The target was a bacterial MaoC-like domain-containing protein.

Target sequence: MIQAEDRKFVSLRIGEIASFERTIRADDVRAFADLSGDYSPLHMDDDYARSTQFGDRLVHGMFLGSLVSRLVGMHMPGKHALLMKESLEFKKPVRIGDTVRIEGEIMIASPSTHIIELDIRLYAENMLVATGRVHVQVRDE

Starting binder: GPELDEDGNTPRERHLPFIASIILLVFGADNPDIRRAAEIILAADRVEDLEPARDLLPPAVYEEARAAFRLPQ

Modelled complex:
């Protein structure tokens, strides 16, 4: 397991970017369904999904949202993070087998609260598939 | 003019809503003084418009809101 970064608020810089990639596997989608209870046929039933305009099963939007939790909790700021607000807009479908790149950029940092705001961008196969914004408190004293 | 973000906002236009949002998150949206402070911050056109929020916020938070007006518009 990768250890969480140990970033203190004072070390964080506006414009700093953290990122990671994940190739989405069928087992990931099943695991998320098992965890969340979201067995919607759009994600879990090949025949149903094939009959839709999408033509194949789609990855849960909220699984992609969970990857933002990894960005914050592991990569920037890491162990001192408390995720306080997350908003996401899903622009394009993501499919099993896609490699997703999650990117977070520090846009604002509040010295009085130690809260940072990150712009979130998700790319699948180099196409922008989701955007978002998070507020994270850096609980580092 | 100043560089706009991906949503078309100047640095000041982005920073003030951020402050309004974080004070609600940190100090509680059910606190009427905090709700009023957030409304004052969101409605402010000039730094002087923040004065009614001075006694509604911790001093450091209030001064951070004032500092946002030094950002480009």

All structures, and all effects of changes on binding, were computed rather than measured.

The first variant changed the binder by D5S+I22D. Loop residue D5 had only grazed target R133, while I22, in helix 1, had rested against target T113 and I115. The pair was predicted to diminish binding, and the starting design remained the incumbent. No reliable bound structure emerged. A charge beside the target's nonpolar I115 may have been costly, but the two changes were not separated.

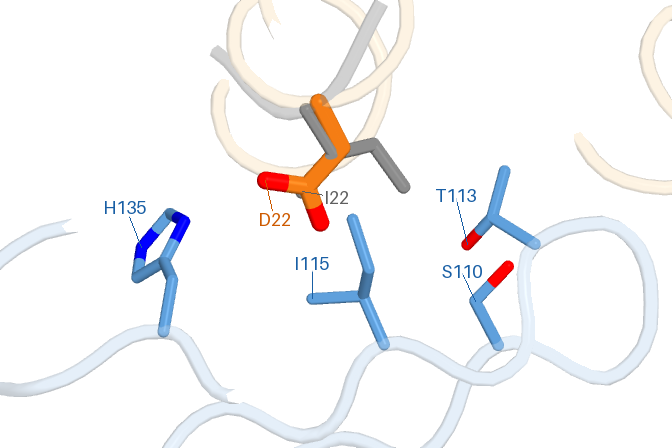
Binder change I22D, with the old side chain in gray, the new one in orange, and target S110, T113, I115 and H135 in blue. Here and below, any dashes link polar atoms that lie close in one sampled model; the discussion ignores those that don't recur across predictions.

L25Y replaced a helix 1 leucine that lay against target M84. Predicted binding was essentially unchanged, and the incumbent stayed. The tyrosine kept that contact, reached target K85 and H135, and hydrogen-bonded to the histidine. Elsewhere, binder D5 formed a salt bridge with target R133, and binder F18 met target I116. The site apparently had room for a ring, though the added contacts brought no clear benefit.

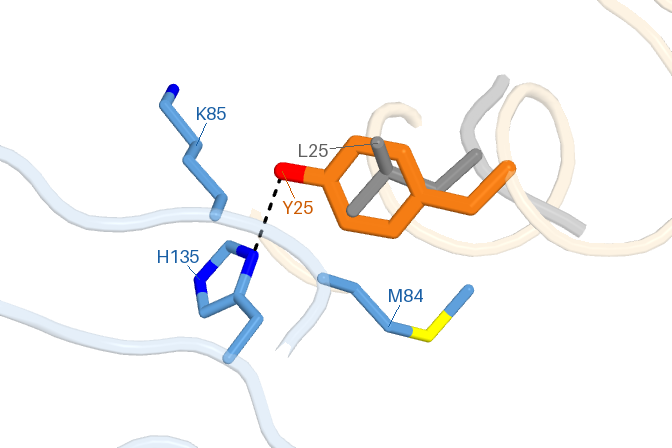
L25Y beside target M84, K85 and H135.

F18Y+L25F altered the same leucine along with F18, a helix 1 residue nestled among target I108, S110, I115, E117 and H135. The result was a predicted loss. The binder could not be placed with confidence, so contacts did not reveal which change was responsible.

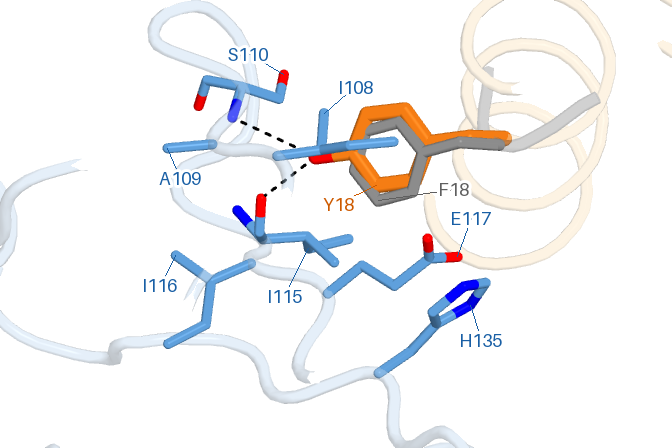
F18Y among target I108, S110, I115, E117 and H135.

In P2E+E6P+H15R+I22Q, two changes fell in a loop, where P2 had no lasting partner and E6 sat near the like-charged target D119. In helix 1, H15 had touched target I108, and I22 target T113 and I115. This variant was less likely to bind, by the model. Its placement was uncertain, and any relief of repulsion from removing E6 was evidently outweighed.

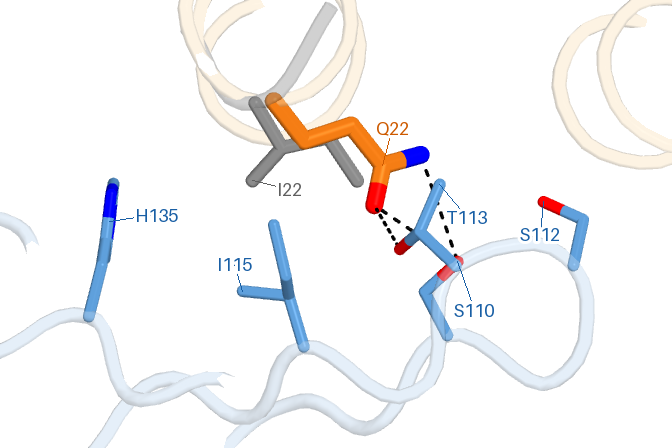
I22Q near target S110, S112, T113, I115 and H135.

I22Y alone put an aromatic ring where isoleucine had met target T113 and I115. It was predicted to diminish binding. No dependable complex was obtained, but tyrosine was plausibly too bulky for the space.

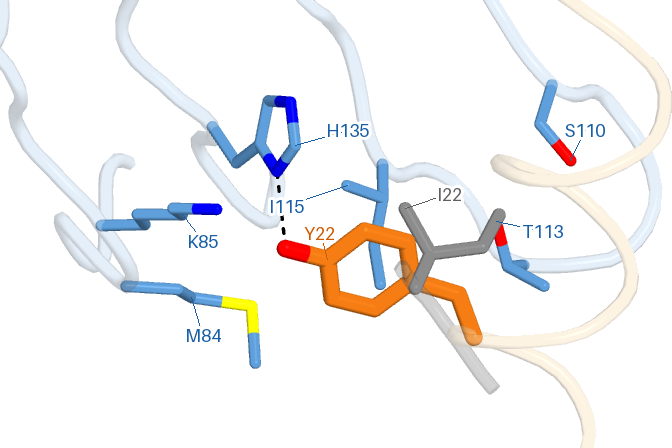
I22Y with target M84, K85, T113, I115 and H135.

I22Q, now by itself, set an amide against the same target residues. A large predicted loss followed, with no well-defined binding mode. Glutamine is flexible and polar, so the position seemed to need nonpolar character as well as modest size.

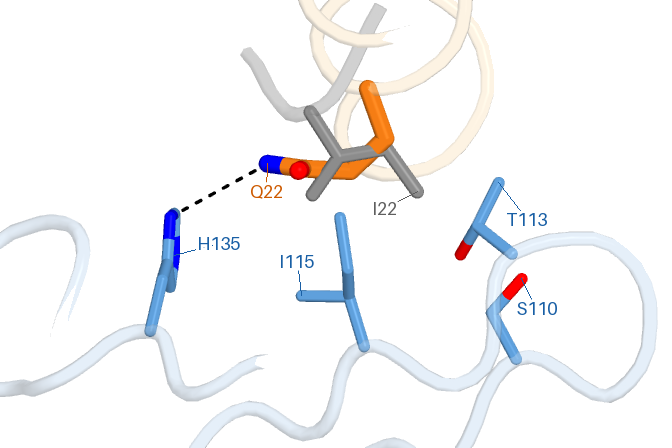
I22Q beside target S110, T113, I115 and H135.

F18Y alone added a hydroxyl to the ring lying among target I108, S110, I115, E117 and H135. By the model, this variant was far less likely to bind. Its position on the target was unresolved; the site may have lacked either room or a hydrogen-bond partner for the hydroxyl.

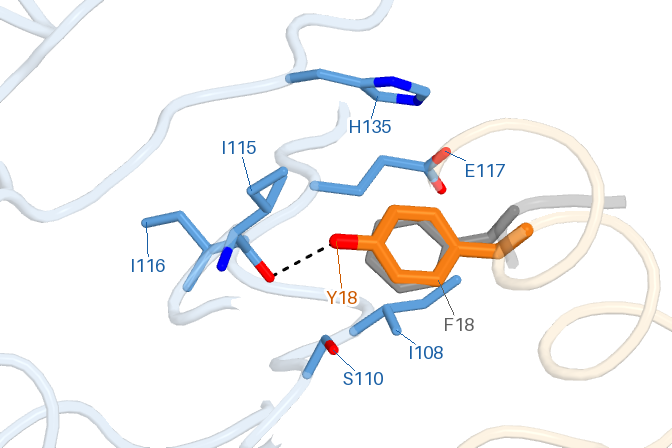
F18Y with target I108, S110, I115, I116, E117 and H135.

F18Y+L25E+A60V+E64V combined changes at the F18 site and the contact with target M84 with two in helix 4. There, A60 had brushed target S112, and E64 had hydrogen-bonded to target S110 and to the side chain and backbone of target S112. The predicted loss was large, and no credible arrangement was found. Valine cannot make those side-chain hydrogen bonds, but F18Y alone could have accounted for the result.

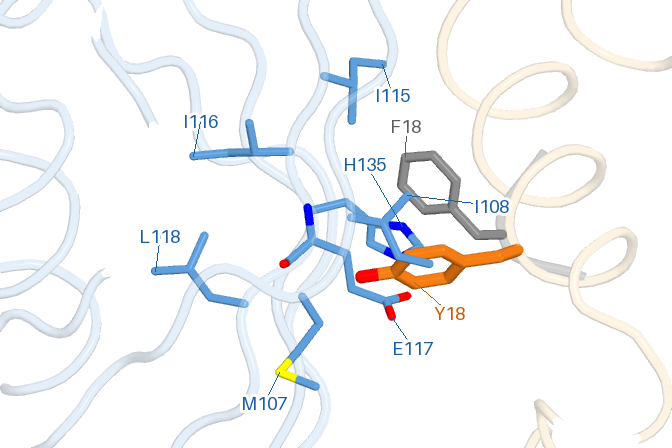
F18Y near target M107, I108, I115, E117 and H135, with the variant laid onto the earlier design's pose.

F18R exchanged the ring that contacted target I108, I115 and their neighbors for a long, positive side chain. The change was predicted to diminish binding and left the complex poorly defined. Any attraction to target E117 apparently could not replace the nonpolar packing.

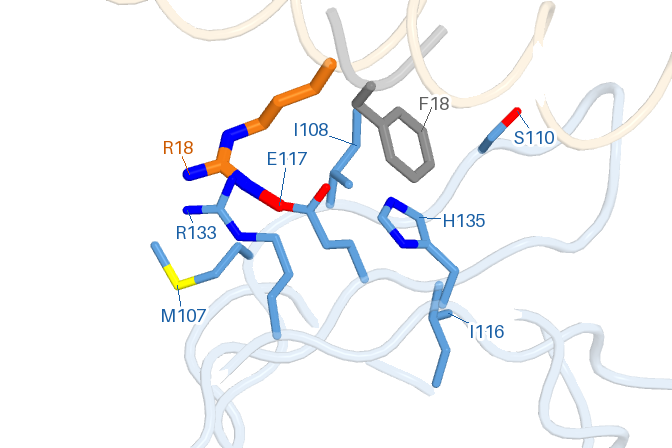
F18R among target I108, S110, E117, R133 and H135.

L25Y+V61T revisited the leucine on target M84 and changed a helix 4 valine that had skimmed target S112. The pair gave a predicted gain and became the incumbent. T61 hydrogen-bonded to target S112, Y25 lay on target M84, and the extra D5 and F18 contacts seen with L25Y returned. Since L25Y alone had been neutral, the threonine hydroxyl probably made the difference, perhaps in concert with the tyrosine.

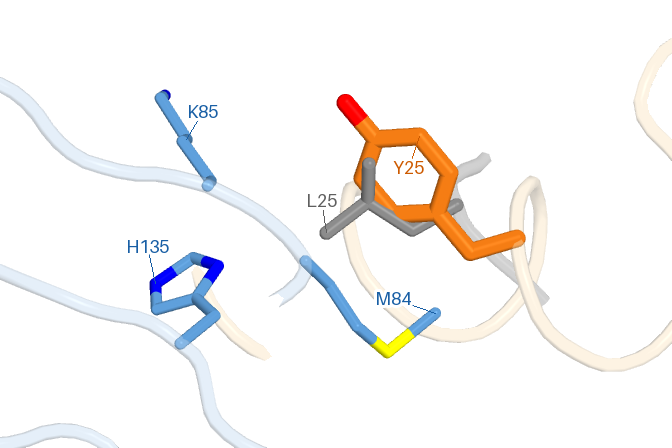
L25Y with target M84, K85 and H135.

T61Q lengthened the side chain hydrogen-bonded to target S112. Predicted binding held about level, and T61 was retained. Glutamine also bonded to that serine, although binder V26 lost contact with target I115. The polar group seemed to matter more than its reach.

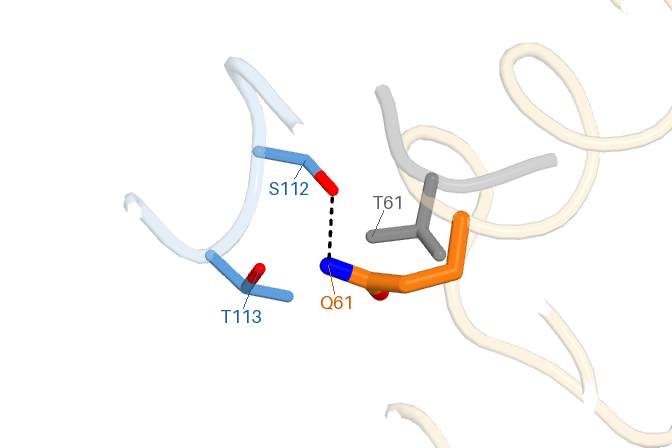
T61Q beside target S112 and T113.

R14Q removed a helix 1 arginine that formed salt bridges with target E117 and D119 and lay along target M107, I108 and the like-charged R133. The variant was less likely to bind, by the model. Glutamine made only glancing contact with target I108, suggesting that the lost charge pairing and packing had been useful.

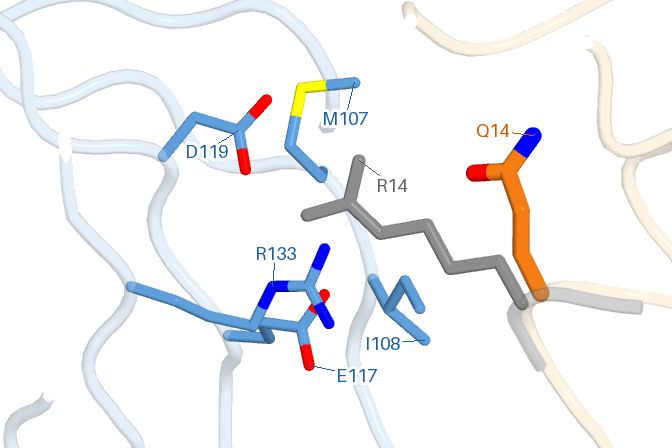
R14Q near target M107, I108, E117, D119 and R133.

P2R+E6D+F18R+E64D changed the partnerless P2, an E6 that now touched target T131, the F18 ring on target I108 and I115, and the glutamate bonded to target S110 and S112. It was predicted to diminish binding sharply. No trustworthy structure resulted. F18R had already been unfavorable alone, and the shorter D64 may also have fallen short of the serines.

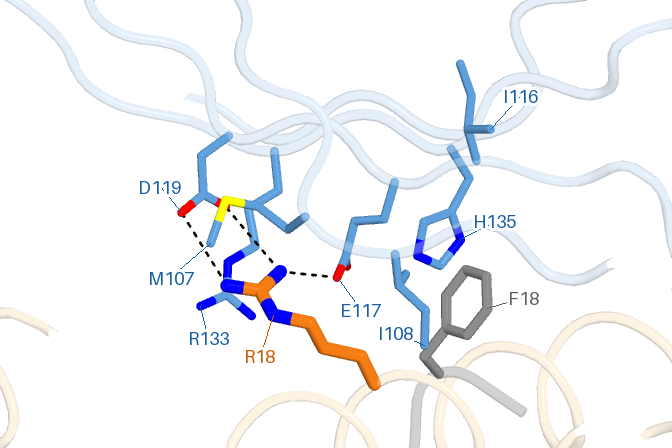
F18R with target M107, I108, E117, D119, R133 and H135.

E6A+S21D+I22V+F27Y altered the loop contact with target T131 and three helix 1 residues. S21 had lightly touched target H135, I22 had rested on target T113 and I115, and F27 had grazed target T113. The combination was predicted to boost binding, and all four changes were carried forward. D21 formed a salt bridge with target K85 and leaned on target H135, while V22 contacted target I115 and H135. Y27 only brushed target S112 and T113, A6 had no stable partner, and F18 lost target I116. The salt bridge was a plausible contributor, and valine kept position 22 compact and nonpolar, but no change was isolated.

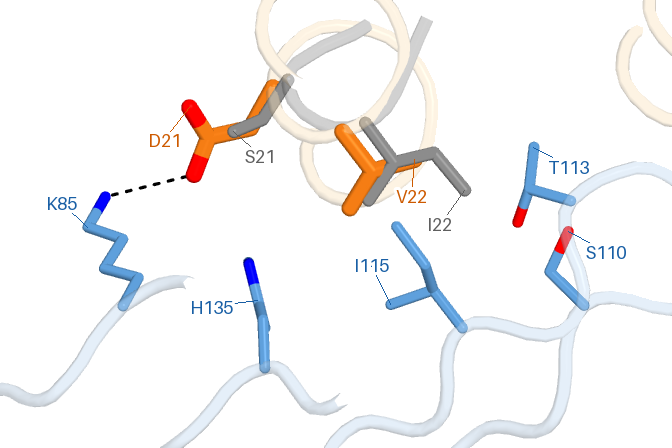
I22V and S21D with target K85, S110, T113, I115 and H135.

P17I replaced a helix 1 proline that had no persistent contact with the target. A predicted gain made this variant the incumbent. Isoleucine made no steady contact either, and the only addition was binder E64 settling against target S112, so contacts explained little. Proline lacks a backbone amide hydrogen, and replacing it may have steadied the helix carrying R14 and F18.

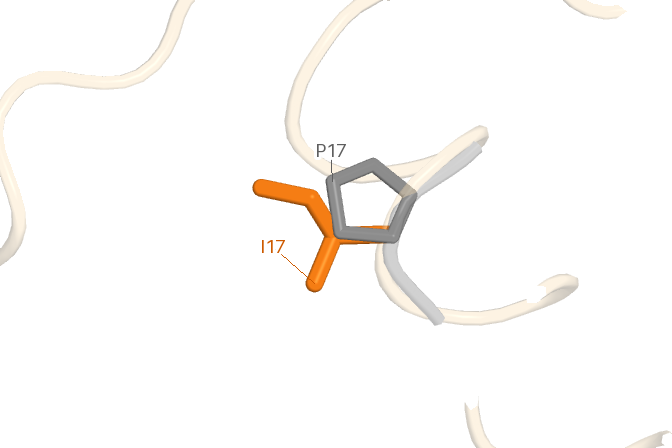
P17I, with no target residue close enough to be drawn.

R14L substituted a nonpolar side chain for the arginine that paired with target E117 and D119 and lay on target M107 and I108. The predicted loss was large, and R14 was kept. Leucine scarcely reached target I108 and R133. Binder D7 lost its salt bridge to target R133 and binder V26 its contact with target I115, and new packing by binder F18 and V22 did not compensate. As with glutamine, the likely deficit was arginine's combination of length and positive charge.

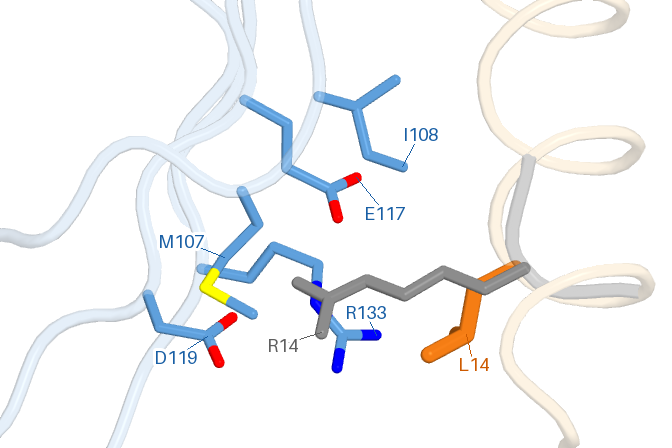
R14L near target M107, I108, E117, D119 and R133.

The best design carried E6A+P17I+S21D+I22V+L25Y+F27Y+V61T. By the model, it was far more likely to bind than the start, and its interface was predicted with confidence.

Final binder: GPELDADGNTPRERHLIFIADVILYVYGADNPDIRRAAEIILAADRVEDLEPARDLLPPATYEEARAAFRLPQ

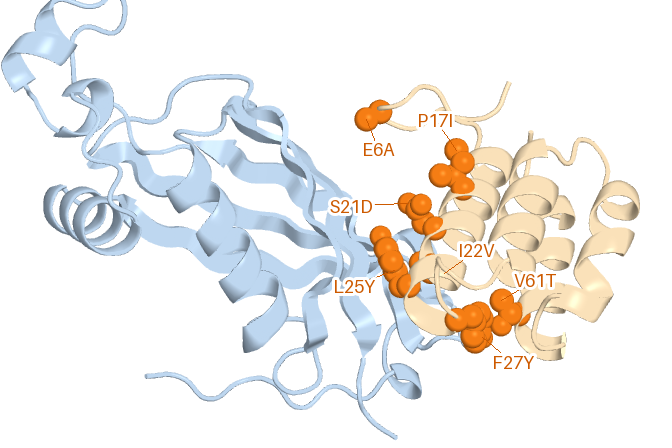
The whole final complex, with the target in pale blue, the binder in pale orange, and side chains that differ from the start as orange spheres.

Overall, the predictions favored a binder helix laid across the target's strands, with a nonpolar center and polar partners around it. The center called for phenylalanine at binder position 18, against target I108 and I115, and a compact branched residue, isoleucine or valine, at 22. Binder H15, V26 and Y27 extended the packing, and either leucine or tyrosine at 25 covered target M84. Around this, the model favored arginine at 14 facing target E117 and D119. The best design also paired binder D21 with target K85 and binder D5 and D7 with target R133, although these were not tested singly. At the target's S110 to S112 segment, it kept binder E64, and a hydrogen-bonding threonine or glutamine suited position 61. The predictions argued against tyrosine or arginine at 18, polar or bulky residues at 22, shorter uncharged residues at 14, and proline at 17.